Mutating a minibinder against ATP synthase subunit delta

The target is ATP synthase subunit delta from a Bacillota bacterium: MLIDTAAKRYASAFFRYVQKHGRVEEVYAALQRLGEELDADPRLLELLKHPGIRRAEKKAFVSERMGAYTVWVQRLLLYVIDQGRADLLPAIIQGFIDKYKDEKGIAEIELITAVDMDDSTRNKVVRFLEKKLRKQVIARTVVEPQIIGGLVIRHGSVVYDGSVRTMLQQVKRRLGGGIGL

The starting design is a 63-residue minibinder: SMAGMSPEERRRFMIDRAGTLAYIAVLGEDDSRDISDMTPEGKRLYARFVRLYKIYLDELANQ

A model of the two together, with the target as the first chain:
């Protein structure tokens, strides 16, 4: 999703406001959950955007359904509804998350291996990535036996493939090209 | 540790771990390329990856 300039301004302003009140960690966790909920049920966002539903009804829904979120996130939701800009919610959430990661120097990395990665190896890979990226790394591990072995590193949409599967595919490609005269 | 693994489990572990170690070793020297990169720099990275993979595989086999 492309981030709207207005959504970036809302996200930055909200981040600074939350930061001034010392609530960044609480709000970050709540916005991650809200983002996941919005992704899991697209009808939720469509309800909040719907022009045929009165703002009072949208607010009542937010108060009833979103009571598990912090008061800060509820205030953001109600404000965005009042502005008639619920369409920007996904972009605002992502903008806040991006701002938080920038402020913390955090990279979220997915590590893909063919067998379970033990703690010693995972720590070695994480330390390497932290030095290379100059950021704190939060790693998730995924097992995909079809890569045969090695490591695939995913950072957002960027993939660095160091798998044995790819190594073997490259042998065929390089030999085929060399034999062709 | 490979202690308590079946022979097949041990082989899969060695293949996986040798590849993992080889890849982080080649990435730590130059840039963030993958081993399918066919530029001259990628070809050098691939060659180094294969050499290190064999070294780590031999080291694990000796444990």

The site combines target helices, bearing Phe128 and Met167, with strands and loops around Ala114, Gly150 and Gly162. All structures and binding outcomes here are predictions from modeled complexes, not measurements.

Residues numbered above 100 belong to the target, and the rest to the binder. Each variant is built on and compared with the baseline, the best design so far.

Problem: Asp16, in the binder's first helix, hydrogen-bonds to the target's Ala114 backbone and packs against Val115 and Gly149. Could you say whether D16S is predicted to favor binding?

Solution: No, it is unfavorable, and the baseline stays. Ser16 keeps only a backbone hydrogen bond with Gly150, and the binder also loses backbone bonds to Lys132 and from Ile35 to Asp161. Serine is probably too short to reach Ala114.

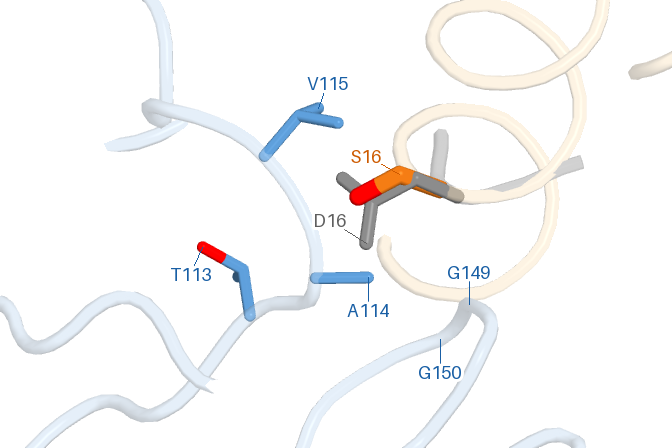
D16S beside target Ala114, Val115, Gly149 and Gly150, with the old side chain gray, the new one orange and target residues blue. Throughout, dashed lines are the polar contacts of just the one model drawn; the text counts only contacts that most of the models share.

Problem: Ala3, in a binder loop, makes no steady target contact. Explain whether A3E gains or loses predicted affinity.

Solution: It gains affinity and becomes the baseline. Glu3 has no steady contact either, so the contacts do not explain the gain.

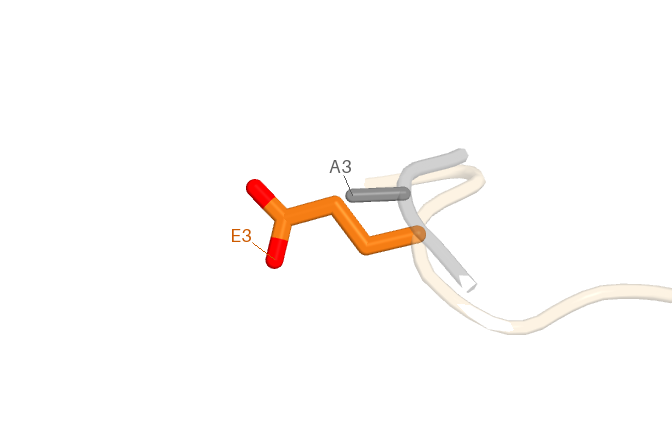
A3E, with no target residue close enough to draw.

Problem: Arg12, in the first helix, only grazes target Val115. Classify predicted binding after R12A as increased, decreased or unchanged.

Solution: Increased, and R12A is carried forward. Ala12 still just brushes Val115, but the pose shifts. Thr20 now packs against Thr121 and Gly150, and Leu21 against Thr121, while Arg17 loses its salt bridge to Asp118. Removing a long side chain may let the helix settle better.

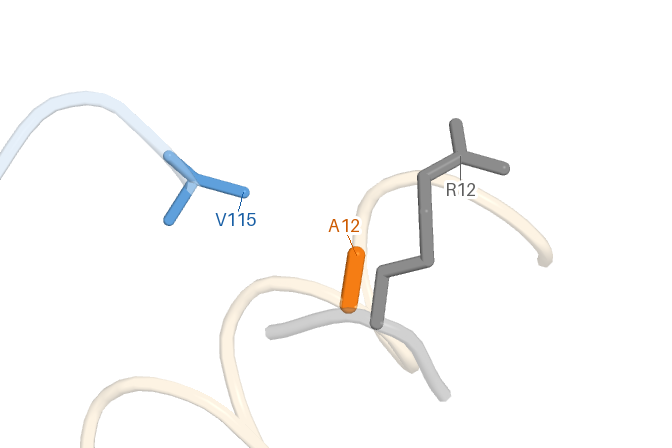
R12A near target Val115.

Problem: Gly28 in the first helix skims target Phe128, loop residue Arg33 has no steady contact, and Glu59 in the second helix packs against Arg174 and forms a salt bridge with it. Are G28A, R33I and E59L together predicted to be favorable?

Solution: Yes, and all three enter the baseline. Ala28 packs against Phe128, Ile33 lightly touches Lys124, and Leu59 rests on Arg174 without the salt bridge. Added nonpolar contact and alanine's helix preference may help, but no single mutation can be credited.

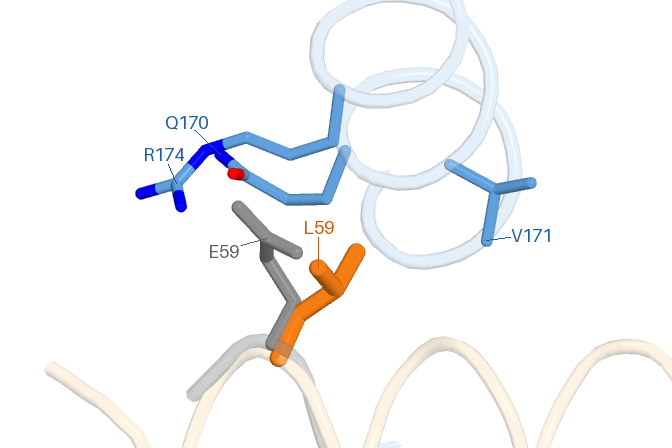
E59L beside target Gln170, Val171 and Arg174.

Problem: Thr20 packs against target Thr121, Gly150 and Leu151 and hydrogen-bonds to the Gly150 backbone. In the second helix, Tyr53 and Tyr56 lie against Met167 and bond to the backbones of Gly162 and Asp161, respectively. Does combining T20E, Y53L and Y56F gain or lose predicted affinity?

Solution: It loses a great deal and is discarded. The model cannot place this variant with confidence. Removing the hydroxyls that bond to the target backbone is a plausible cause, as is burying a charge at position 20, but these effects cannot be separated.

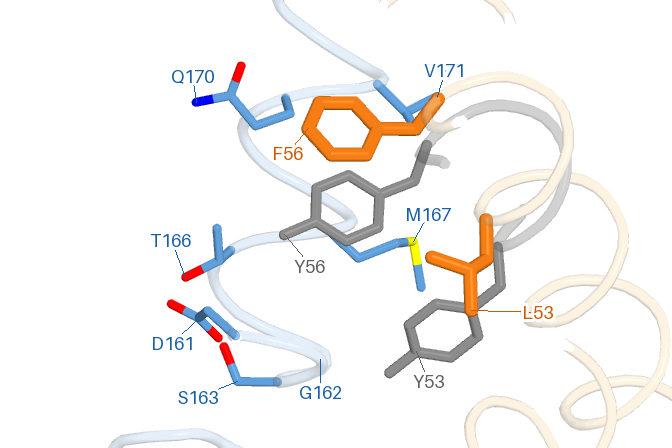
Y56F and Y53L laid onto the baseline's pose, near target Asp161, Gly162, Met167 and Gln170.

Problem: Ile24, in the first helix, packs against target Phe128 and Leu151. Is predicted binding increased, decreased or unchanged by I24W?

Solution: Sharply decreased, so Ile24 stays. Trp24 contacts Lys124, Val125 and Phe128 but not Leu151, and Thr20 loses its packing against Thr121 and Leu151. The bulky ring probably props the helix away from this hydrophobic patch.

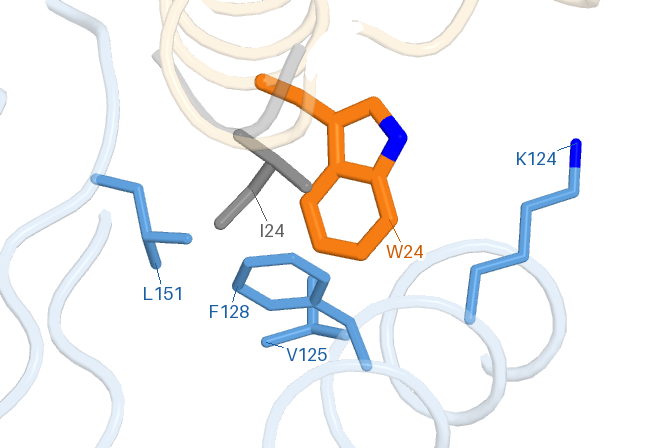
I24W among target Lys124, Val125, Phe128 and Leu151.

Problem: Along the second helix, Ile55 packs against target Val171 and Leu59 against Arg174. Tyr56 bonds to the Asp161 backbone and touches Thr166, Met167 and Gln170. Would I55R, Y56L and L59I together be a favorable change in the model?

Solution: No, strongly unfavorable, and none is kept. Arg55 and Ile59 both move to Leu175, while Leu56 retains only Met167 and Gln170. Losing the tyrosine's hydrogen bond or the nonpolar contact with Val171 may matter, though neither is tested alone.

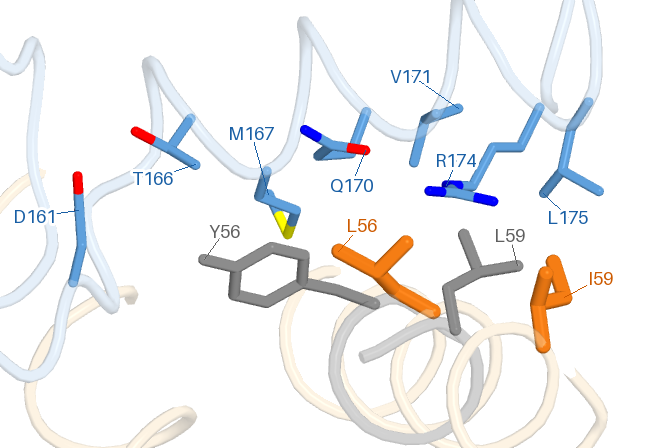
Y56L and L59I near target Asp161, Met167, Gln170, Arg174 and Leu175.

Problem: Tyr53 packs against target Gly162 and Met167 and hydrogen-bonds to the Gly162 backbone. Explain how Y53I affects predicted affinity.

Solution: It loses much affinity, and the baseline stands. Ile53 touches only Met167. Elsewhere some contacts form, but Ile15 loses Ile148 and Ile55 loses Val171. Nonpolar packing alone seems unable to replace tyrosine's reach and hydroxyl.

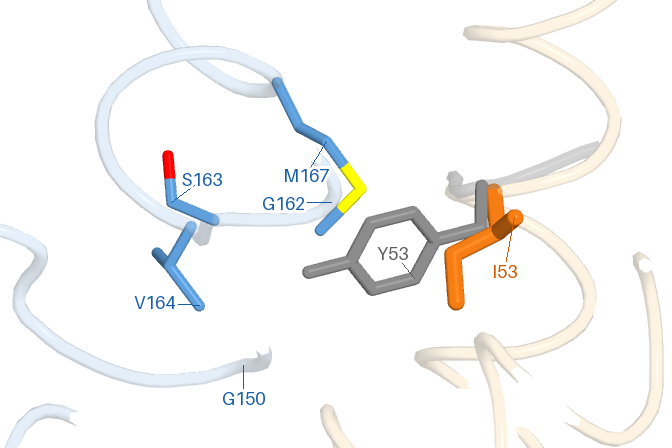
Y53I near target Gly162, Val164 and Met167.

Problem: Met38, in the loop between the binder's helices, has no steady target contact in the baseline. Classify the predicted effect of M38F on binding.

Solution: Essentially unchanged, so Met38 remains. Phe38 finds no steady partner either, which probably explains why the swap matters little.

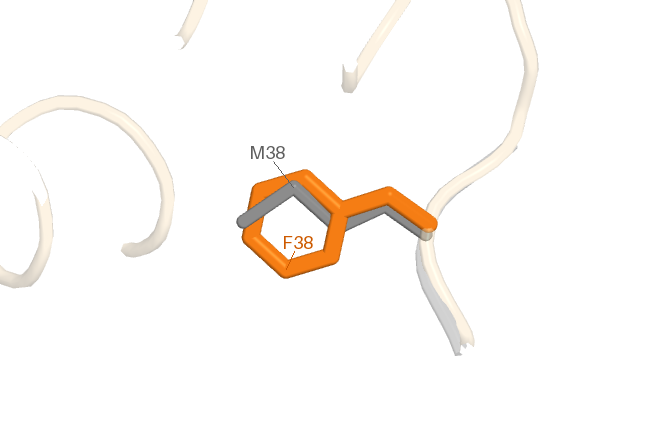
M38F, with no target residue near enough to draw.

Problem: Asp16 bonds to the target's Ala114 backbone and sits against Ala114, Val115 and Gly149. Could you say whether D16L is predicted to help binding?

Solution: No, it is very unfavorable and is dropped. No reliable pose emerges. Leucine is close to aspartate in size but its side chain cannot hydrogen-bond, so it probably leaves the target backbone without a polar partner.

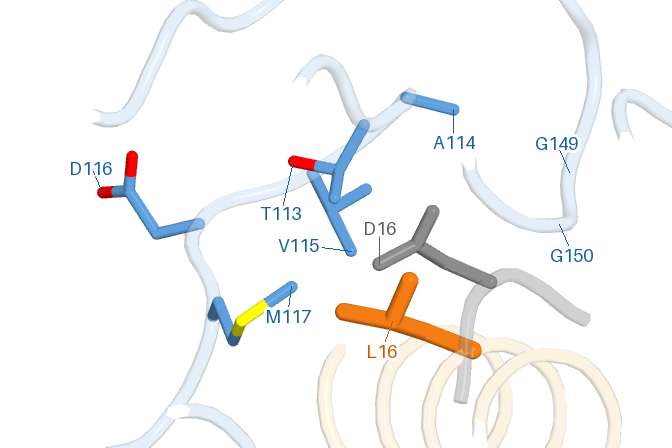
D16L near target Ala114, Val115, Gly149 and Gly150.

Problem: Phe13, in the first helix, packs against target Val115 and Asp118, Leu21 against Thr121 and Lys124, and Leu59 against Arg174. Does the variant with F13Y, L21M and L59Y gain or lose predicted affinity?

Solution: Neither; affinity is roughly conserved and the baseline stays. Tyr13 trades its packing for a hydrogen bond to Asp118, Met21 keeps only Lys124, and Tyr59 adds Gln170. These positions may be tolerant, or gains and losses may cancel.

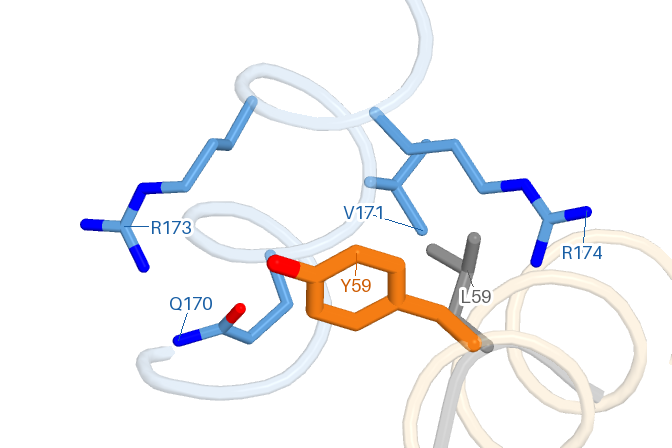
L59Y beside target Gln170, Val171, Arg173 and Arg174.

Problem: Tyr53 spans target Met167 and Gly162, bonding to the latter's backbone. Classify predicted binding with Y53N.

Solution: Decreased, so the tyrosine is retained. Asn53 makes only glancing contact with Met167. Although polar, it appears too short to reach Gly162.

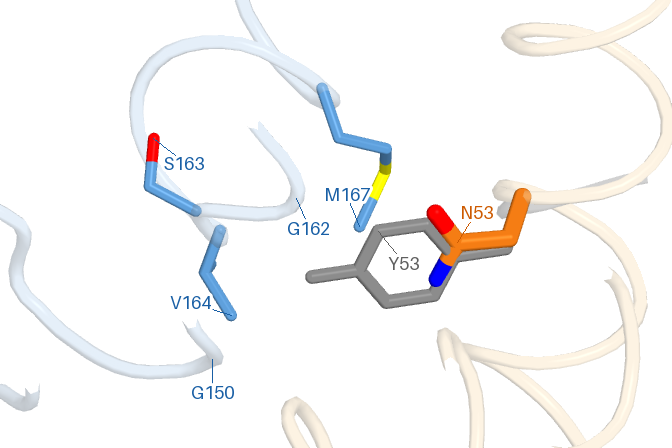
Y53N near target Gly162, Val164 and Met167.

Problem: Asp16 offers its carboxylate to the target's Ala114 backbone, next to Val115 and Gly149. Is D16E a favorable change in the model?

Solution: It is about neutral, and Asp16 stays. Glu16 preserves the bond to Ala114 and packs against Thr113 and Val115. Together with the serine and leucine results, this suggests that a carboxylate reaching the backbone matters more than its exact length.

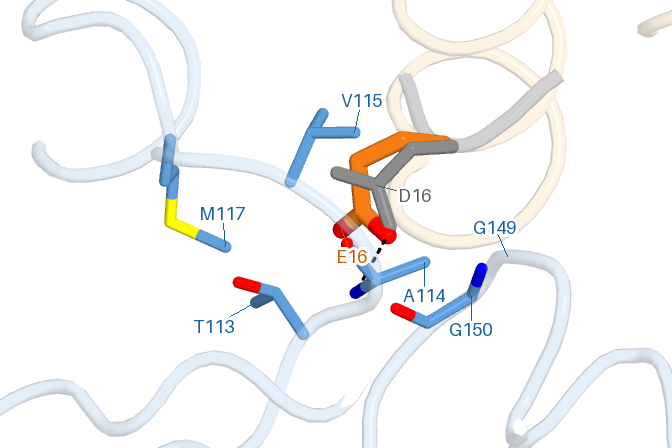
D16E beside target Thr113, Ala114, Val115 and Gly149.

Problem: Tyr53 lays its ring against target Met167 and points its hydroxyl at the Gly162 backbone. Explain whether Y53A gains or loses predicted affinity.

Solution: It loses affinity and is not kept. Ala53 scarcely meets Met167, and Phe49 loses that residue too, although Leu52 and Leu59 pick up Val171. Each single replacement of Tyr53 gives up Gly162, the likely shared cause. The contacts do not clearly explain why isoleucine fares worst.

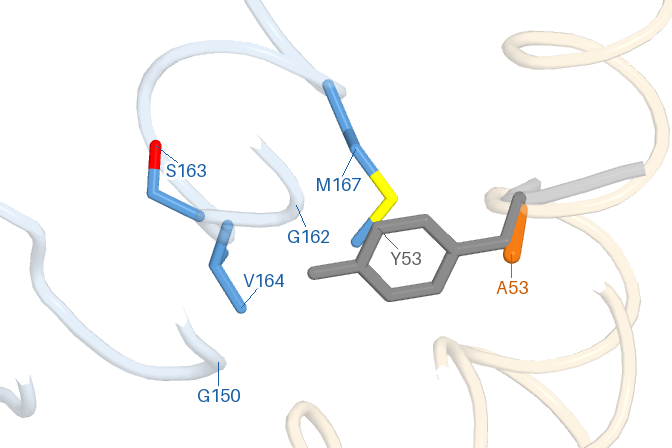
Y53A near target Gly162, Val164 and Met167.

Problem: Phe49, in the second helix, packs against target Val164 and Met167. Is predicted binding increased, decreased or unchanged with F49V?

Solution: About unchanged, and the baseline holds. Val49 only brushes Met167 and Leu181, while Ile15 gains contact with Leu181. The ring seems dispensable, perhaps because other binder residues also cover Met167.

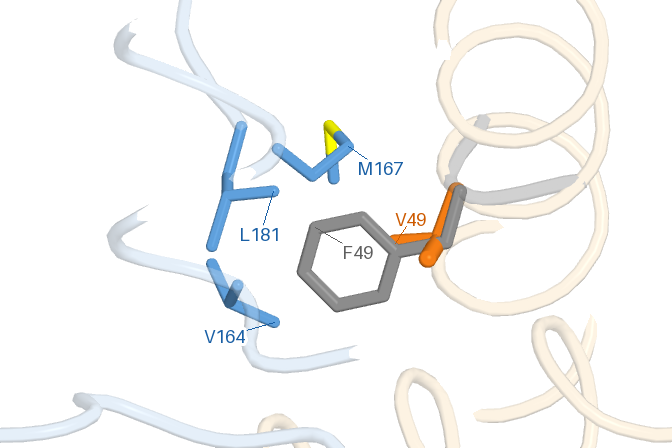
F49V near target Val164, Met167 and Leu181.

Problem: Ile33, in the connecting loop, lightly touches target Lys124. Would I33Y be predicted to favor binding?

Solution: It is neither favorable nor harmful, so Ile33 remains. Tyr33 packs against Lys124, as Ile24 now does too. Extra contact with a flexible lysine probably adds little.

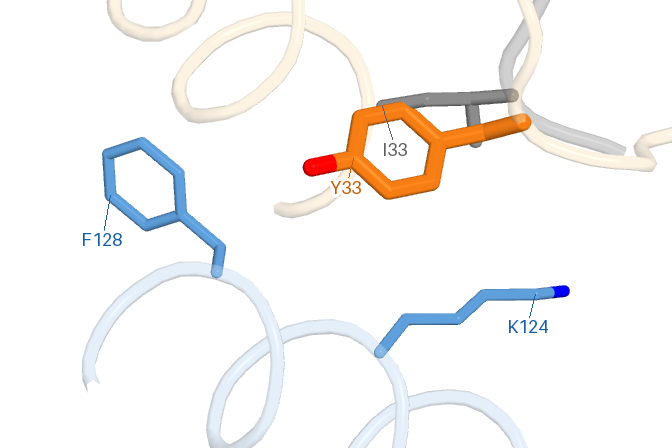
I33Y near target Lys124 and Phe128.

The best design carries A3E, R12A, G28A, R33I and E59L. Its modeled interface is confident, and it is predicted to bind far better than the starting design.

Its sequence is: SMEGMSPEERRAFMIDRAGTLAYIAVLAEDDSIDISDMTPEGKRLYARFVRLYKIYLDLLANQ

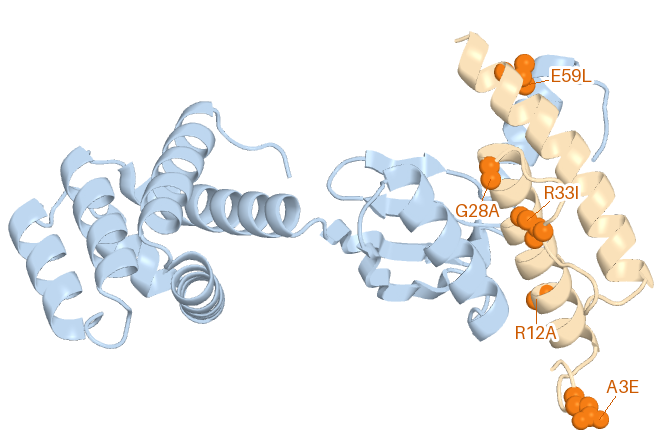
The final complex, with the target pale blue, the binder pale orange and side chains that differ from the start as orange spheres.

The predictions favor a binder that hydrogen-bonds to this target's backbone. They call for aspartate or glutamate at binder position 16 to meet Ala114, and tyrosine at 53 to reach Gly162 while covering Met167. Thr20 and Tyr56 make similar bonds to Gly150 and Asp161 and look worth keeping, though they are changed only alongside other mutations.

Around these bonds, the models favor modestly sized nonpolar residues: Ile24 against Phe128 and Leu151, and alanine rather than arginine at 12. Ala28 against Phe128, Ile55 against Val171 and Leu59 against Arg174 fit this pattern, with support only from combined mutations. Positions 33, 38 and 49 tolerate the swaps tried. The changes to avoid are serine or leucine at 16, tryptophan at 24, and any side chain at 53 that gives up the bond to Gly162.